Binder design against a Cupriavidus AMP-dependent synthetase/ligase

Target, an AMP-dependent synthetase/ligase from Cupriavidus (possibly one domain of it): MTETLPHAVWIESSGHAAAAMLEVGAHLAIFDGHFPATPIVPGVAQVDWAMALAPQRLPVPPRERFARLDVLKFQGIIRPGARVRLDLEWQPEKLALAFRLSSASGPHASGRIVFRSEHD

Starting design, a 92-residue minibinder: MEEEEELTEEEREAAAYADMFLMAFFQHLNELEAIPSQIPKNPDGEPEKEELKEYIEQLRADYEYIRRFMERNGLDEEVLDELFEEFLEKLR

A model of the two together, with the target as the first chain:
């Protein structure tokens, strides 16, 4: 059991929108094996979380159809023990998954993952 | 002669994920390069690098996260290494 994704409790799921509360446990593999004087969640891991969790509730395309990232921002640092809200919205006409991570301390990351269209 | 199989589904997925990680890394670098203009400067006119420490450590965590993914999947790490080395050069 390798845990690279935080424990997620889905609190909202309607149409093409979904939200989950994430528990960022200190046991996650993203914190293993390095000498972090101050362990922190990588920015790219937050994009990974959105991409990996979205298929549980939203009809996103397979990951191999990834095309680009739009409007990506990394803001407040997430540390072990945090509880973080993940908001997801699938935008089918744009083939895009919008995501935002936030907590009581403020925003942590946001962006839009764009997929290429299925070939003809 | 057509058994020159293109990448398997797993290989295509890993390559797409690596592409996503590299784009995220590049965009993160661009954000950090914009910060120095907003940081108090030392008497020599250069931004205080200690004030960037936390953000730099996050970028280093990004680098290690992506590099492990690429190594596990047998993917070429050259672009990642070049981007990170260019960033480190700018810290001098």

All structures and changes in binding described here are computed predictions, not measurements.

If Met20Leu and Gln58Met are introduced into the starting design, predicted binding weakens sharply. The binder's Met20 lies against the target's Val47, Met51, Phe66 and Leu69, and the shorter leucine no longer reaches Met51. At binder position 58, methionine gains the target's Phe74 but gives up Ile40, Pro42 and a hydrogen bond to the Val41 backbone. Either replacement could be responsible, and the starting design remains the template.

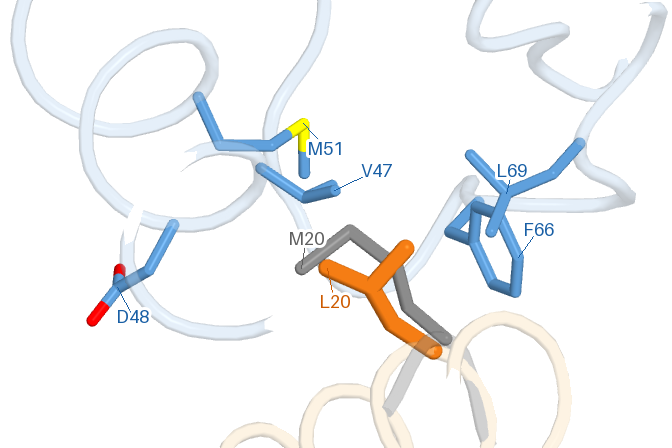
Met20Leu beside the target's Val47, Met51, Phe66 and Leu69, with the old side chain gray, the new one orange and target residues blue. In every panel, a dashed line is a polar contact in that particular model; some don't hold up in repeat predictions, and the text doesn't count them.

The variant with Asp62Glu and Arg68Tyr is predicted to bind more loosely than the template. In the binder's second helix, Asp62 hydrogen-bonds to the backbone of the target's Gly43 and Val44. Glutamate keeps only the Gly43 bond, suggesting that its extra carbon misplaces the carboxylate. The binder's Arg68 only grazes the target's Ile30, and tyrosine finds no lasting partner.

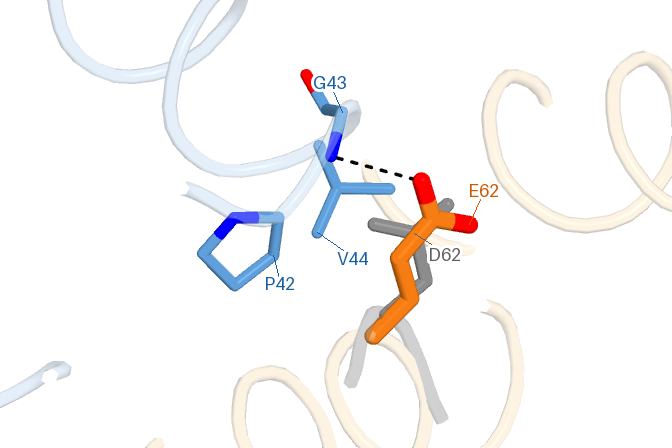
Asp62Glu beside the target's Pro42, Gly43 and Val44.

Where Glu9Lys, Arg12Gln, Tyr17Glu and Glu57Met are made, predicted affinity slips. The binder's Tyr17 hydrogen-bonds to the target's Asp48 and Arg63 and rests on Met51. Glutamate forms a salt bridge with Arg63, but puts a negative charge beside Asp48. Gln12 forfeits a salt bridge to the target's Glu64. Lys9 removes a repulsion from that same residue, and Met57 reaches the target's Phe35 and Thr38, evidently without making up the difference.

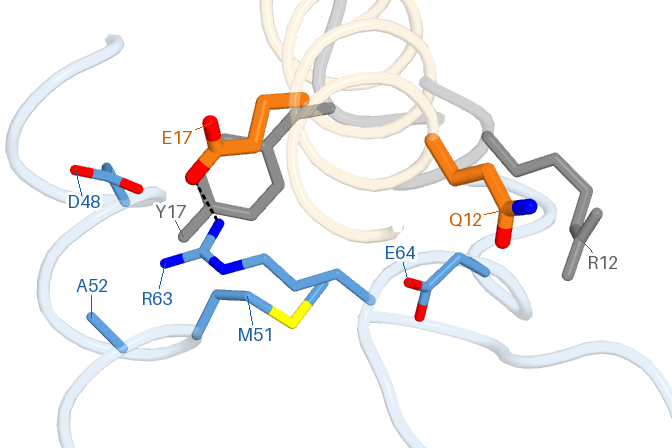
Tyr17Glu and Arg12Gln near the target's Asp48, Met51, Arg63 and Glu64.

With Gln27Val and His28Gly, the binder outperforms the template in the prediction. Both positions lie in the first helix. Valine keeps glutamine's contact with the target's Leu72, and a small nonpolar group plausibly suits that neighbor better. Glycine gives up most of histidine's contact with the target's Phe74, and the binder's Glu31 loses its hydrogen bond to the Phe74 backbone. The contacts therefore do not explain the gain, although relief of crowding is possible. This variant becomes the template.

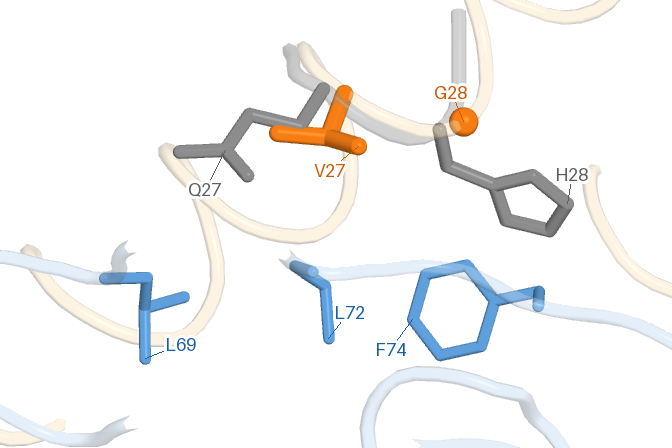
Gln27Val and His28Gly beside the target's Leu69, Leu72 and Phe74.

Against the target, the variant with Ala16Met and Asp19Ala is predicted to perform worse than the new template. Met16 keeps alanine's contact with the target's Glu64 and adds Phe66, while Ala19 loses aspartate's contact with Phe66. The binder's Glu13 and Met23 also come away from the target's Arg63 and Arg68, respectively, so the larger side chain may disturb how the first helix sits.

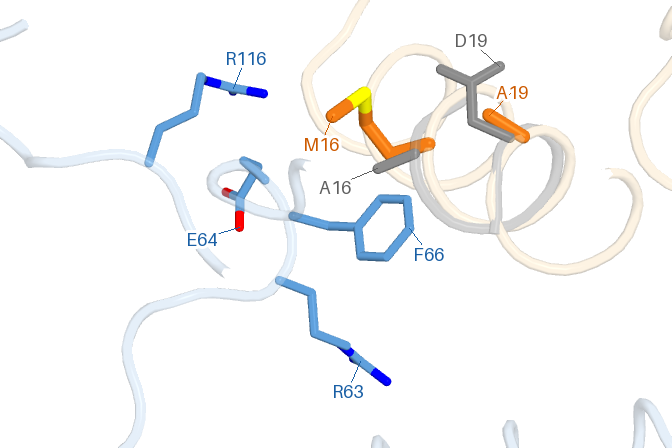
Ala16Met and Asp19Ala near the target's Arg63, Glu64 and Phe66.

Per the model, Met20Leu with Phe21Leu probably lowers affinity. Leu20 retains the target's Phe66 and Leu69 but loses Val47 and Met51. Leu21 leaves the target's Asp48 and only brushes Val44. Both variants carrying Leu20 lose Met51 and fare worse, which suggests that this hydrophobic patch needs the reach of methionine.

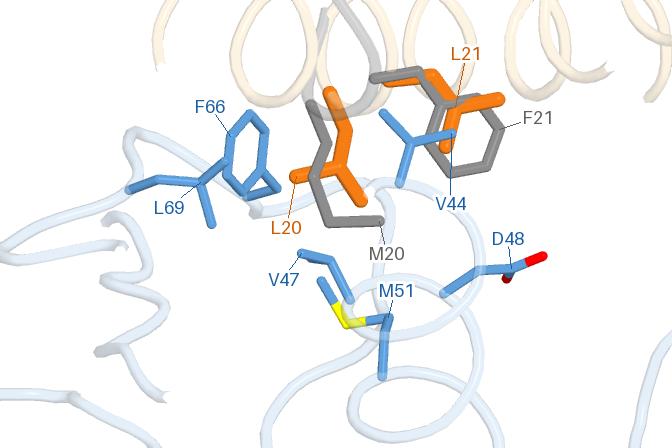
Met20Leu and Phe21Leu among the target's Val44, Val47, Asp48, Met51, Phe66 and Leu69.

If Ile66Met and Arg68Gln are introduced, binding is expected to weaken. Met66 touches the target's Val44 just as isoleucine does. In this template the binder's Arg68 hydrogen-bonds to the backbone of the target's Ala29 and Asp32, and the shorter glutamine only skims that loop. The binder's Gln58 also loses its bond to the target's Val41. The missing hydrogen bonds are a plausible cause.

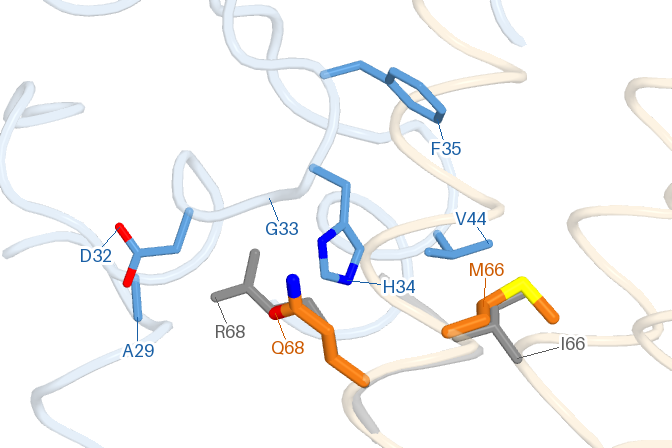
Arg68Gln and Ile66Met near the target's Ala29, Asp32, His34 and Val44.

The variant with Ala24Leu, Glu31Phe, Gln58Tyr and Tyr65Leu is predicted to bind far more loosely, and the model cannot place it reliably. In the template, the binder's Tyr65 lies among the target's Ile30, Pro42, Val44 and Ala45 and hydrogen-bonds to Asp48, a bond leucine cannot make. The other replacements add bulk near the target's Val44, Phe74 and Pro42. Without a dependable structure, the cause stays open.

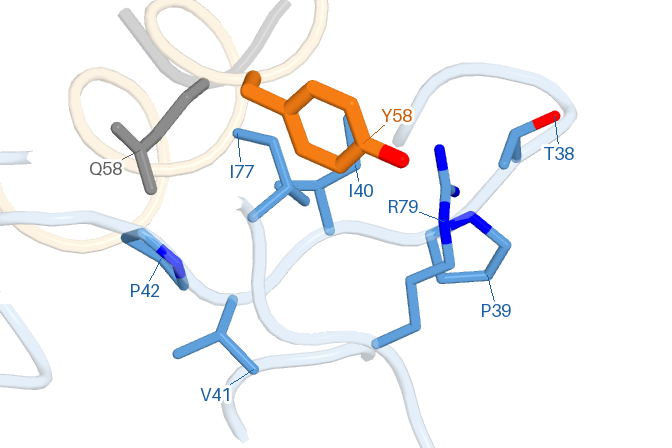
Gln58Tyr, laid onto the template's pose, near the target's Ile40, Val41, Pro42 and Ile77.

Where Val27Trp and Gln58Val are made, computed affinity falls. Trp27 extends beyond the target's Leu72 to Asp70 and Val71. Val58 keeps the target's Ile40 and Ile77 but loses Pro42, Gly43 and the hydrogen bond to Val41. Valine may be too short to span this loop, and the broader contact of tryptophan does not rescue the pair.

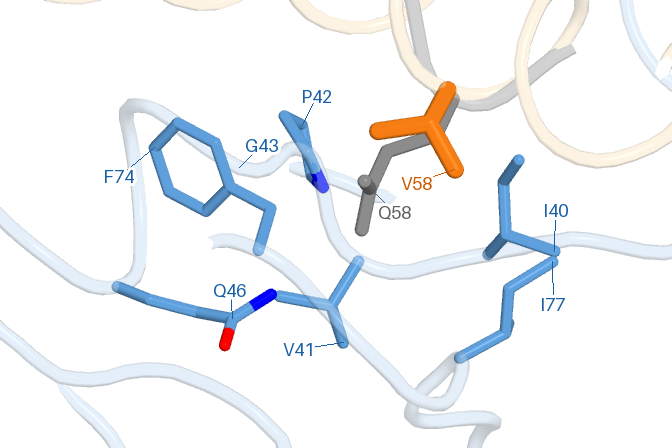
Gln58Val beside the target's Ile40, Val41, Pro42, Gly43 and Ile77.

With Phe21Lys, Met23Trp, Ala24Phe and Glu31Tyr, the binder is predicted to fall far short of the template, and its placement is uncertain. In the template, the binder's Met23 lies against the target's Phe66 and Arg68, and Ala24 against Val44, so large rings there may not fit. Lys21 could in principle pair with the target's Asp48, but no trustworthy contacts are available to show it.

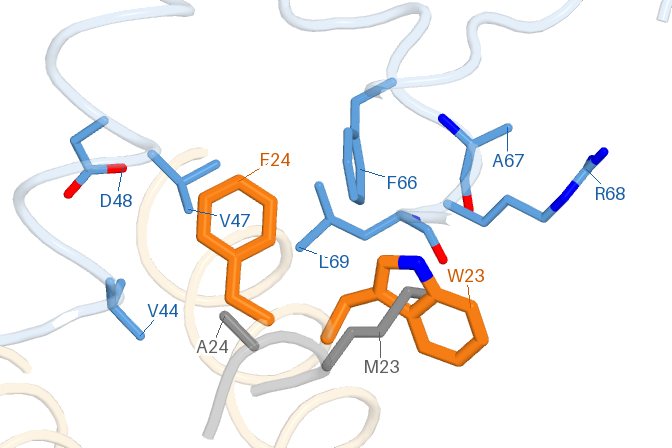
Met23Trp and Ala24Phe near the target's Val44, Val47, Phe66 and Arg68.

Against the target, the variant with Met23Gln and Asp62Lys performs far worse in the model, which finds no convincing bound arrangement. Gln23 makes a contact with the target's Phe66 more polar. Lys62 cannot accept the hydrogen bonds that aspartate takes from the target's Gly43 and Val44 backbone, a chemically likely source of the loss.

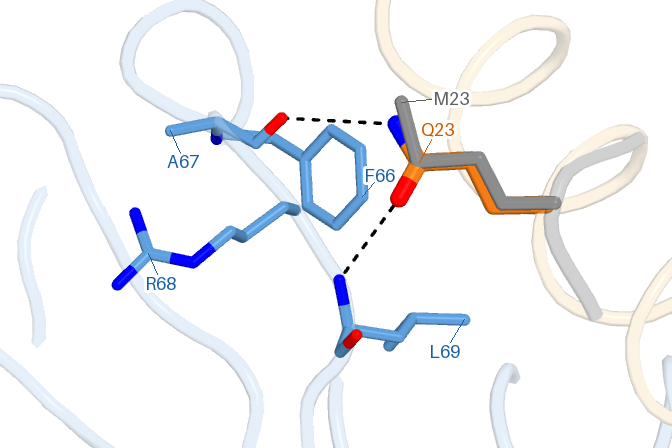
Met23Gln near the target's Phe66, Ala67, Arg68 and Leu69.

Per the model, Arg12Met with Phe21Val probably lowers affinity greatly, leaving the docking unresolved. The binder's Arg12 only grazes the target's Glu64 in this template, while Phe21 rests on Asp48. Valine is shorter and less comfortable in a helix, but these modest contacts do not explain so large a drop.

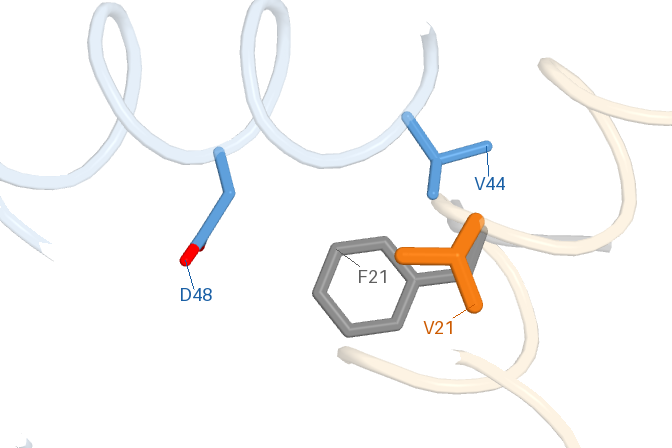
Phe21Val beside the target's Val44 and Asp48.

If Ala16Phe and Gly28Leu are introduced, predicted binding weakens sharply. Leu28 makes a fuller contact with the target's Phe74, but Phe16 leaves Glu64 and only skims Arg63 and Phe66. The binder's Tyr17, Asp19 and Phe21 lose the target's Met51, Phe66 and Asp48, respectively. Added bulk at these two small positions may be prying the first helix away.

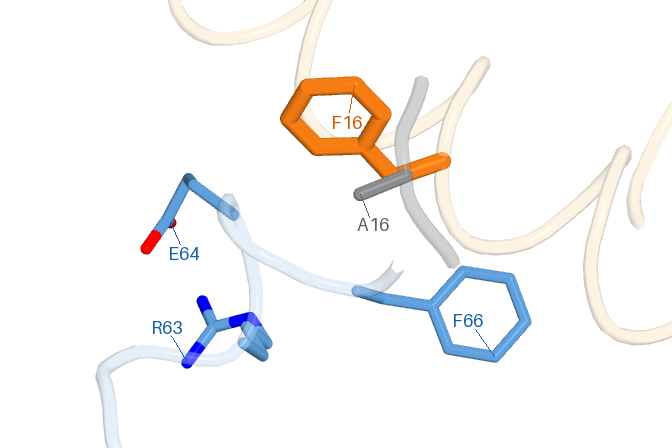
Ala16Phe near the target's Arg63, Glu64 and Phe66.

The variant with Glu9Phe, Ala16Gln, Glu31Val and Tyr65Val is expected to bind far more loosely, and no reliable complex emerges. The binder's Glu9 and Glu31 offer little favorable contact in the template. More suspect are the enlargement of Ala16, next to the target's Glu64, and the removal of Tyr65, whose ring and hydroxyl valine cannot mimic.

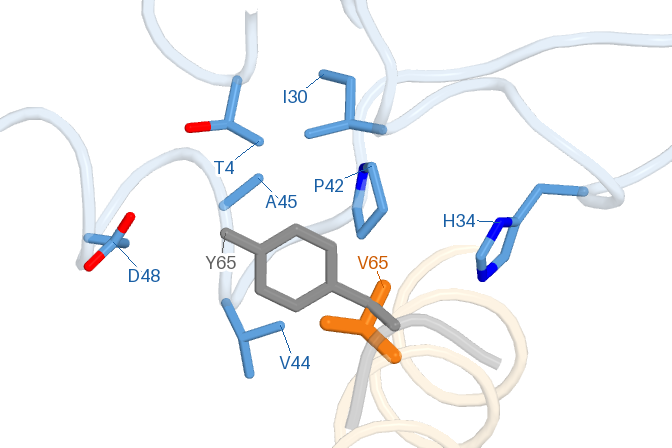
Tyr65Val among the target's Ile30, Pro42, Val44, Ala45 and Asp48.

Where Asp19Leu and Glu54Lys are made, predicted affinity drops. Leu19 touches the target's Phe66 as aspartate does. Lys54 keeps contact with the target's Ile77, but turns a salt bridge with Arg79 into a meeting of positive charges, the more apparent explanation.

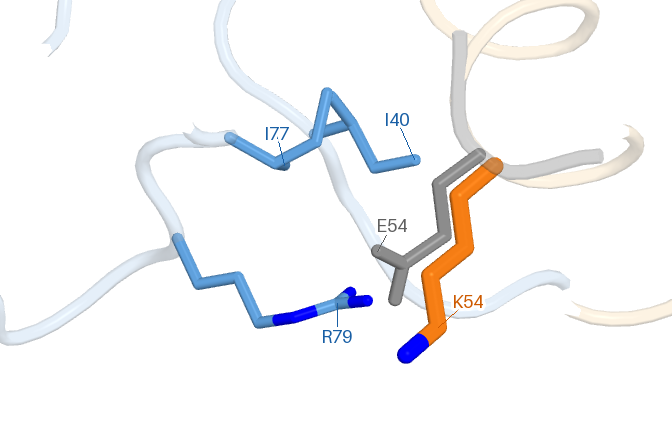
Glu54Lys beside the target's Ile40, Ile77 and Arg79.

With Tyr17Arg, Phe21Leu, Glu31Gln and Gln58Met, the binder is predicted to outperform the template. Arg17 gives up the target's Met51 and a hydrogen bond to Arg63, but forms a salt bridge with Asp48 despite the nearby charge of Arg63. Leu21 touches both Val44 and Asp48 on the target, and Gln31 hydrogen-bonds to the target's Phe74 backbone. Met58 loses the bond to the target's Val41 but adds Phe74 while keeping Ile40, Pro42, Gly43 and Ile77.

Leu21 and Met58 each appeared earlier in a weaker variant alongside Leu20, and each makes fuller contact here, so their value seems to depend on context. No single replacement can take the credit, and all four pass into the template.

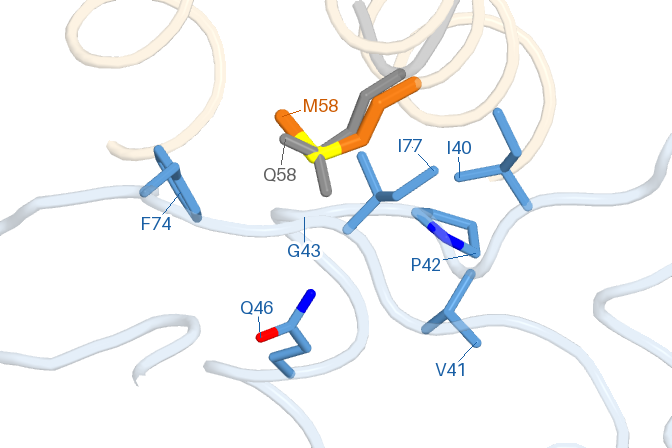
Gln58Met among the target's Ile40, Pro42, Gly43, Phe74 and Ile77.

Against the target, the variant with Glu54Lys, Glu57Gln, Asp62Leu and Arg68Tyr is predicted to perform far worse than this template. Lys54 loses the target's Ile77 and Arg79. Leu62 loses both backbone hydrogen bonds, and the binder's Met58 comes away from the target's Pro42 and Gly43. Tyr68 trades a bond to the target's Asp32 backbone for contact with Ala29 and His34. A new hydrogen bond from Gln57 to the target's Thr38 apparently cannot offset the loss of so many polar anchors.

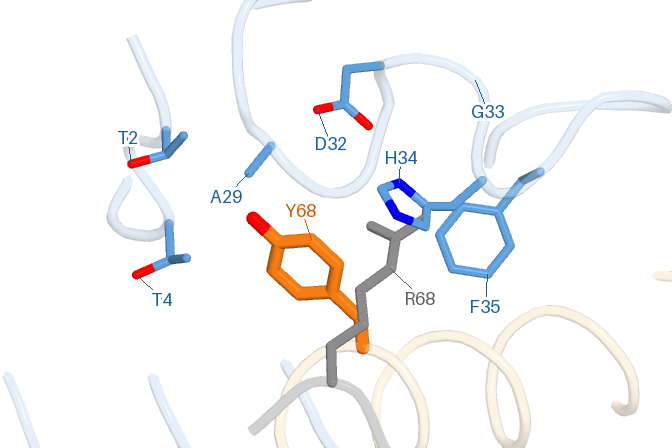
Arg68Tyr near the target's Ala29, Asp32, Gly33 and His34.

Per the model, Arg17His, Leu21Tyr, Glu57Arg and Ile66Val together probably reduce affinity. His17 hydrogen-bonds to the target's Asp48 and Arg63 but gives up the salt bridge. Tyr21 and Val66 keep their predecessors' partners, and Arg57 gains a bond to the target's Thr38 backbone. Elsewhere, the binder's Tyr65 loses its bond to Asp48, and Arg12 its salt bridge to the target's Glu64. A weaker hold on these two acidic residues may account for the decline.

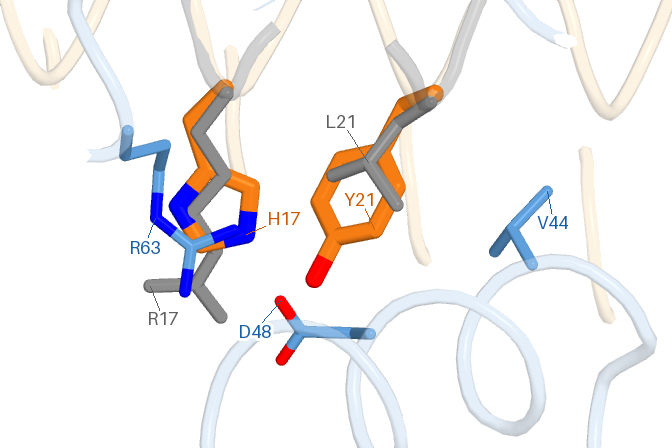
Arg17His and Leu21Tyr beside the target's Val44, Asp48 and Arg63.

The best design overall carries Tyr17Arg, Phe21Leu, Gln27Val, His28Gly, Glu31Gln and Gln58Met. It is predicted to bind far better than the starting design, with a confidently modelled interface.

Final design: MEEEEELTEEEREAAARADMLLMAFFVGLNQLEAIPSQIPKNPDGEPEKEELKEYIEMLRADYEYIRRFMERNGLDEEVLDELFEEFLEKLR

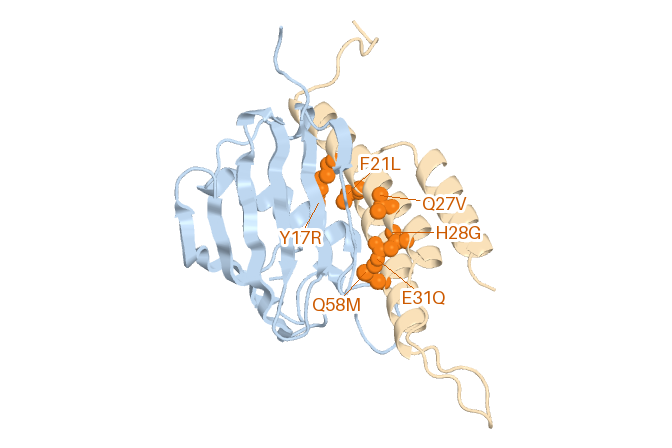
The whole final complex, with the target pale blue, the binder pale orange and side chains that differ from the start as orange spheres.

The predictions favor a binder with a nonpolar center held in place by a few polar anchors, though every variant combines replacements and each preference is an inference. On the first helix, they favor methionine at 20 for the target's Val47, Met51, Phe66 and Leu69, with Met23 alongside, and small residues at 16, 24 and 28. The best combination has Arg17 and Leu21 at the target's Asp48, Val27 at Leu72 and Gln31 at the Phe74 backbone, and keeps Arg12 near the target's Glu64.

On the second helix, they favor aspartate at 62 for the target's Gly43 and Val44 backbone, and tyrosine at 65 to cover Pro42 and Val44 while bonding to Asp48. Position 54 appears to need a negative charge for the target's Arg79, position 58 a long, flexible side chain spanning Pro42 to Ile77, and position 68 an arginine that reaches the Asp32 backbone. The changes to avoid are enlarging the small positions, shortening Met20, replacing Asp62 or Tyr65, and placing an acid at 17 or a base at 54. Extra contacts at the rim, such as those from position 57 to the target's Thr38, are not predicted to repay a lost anchor.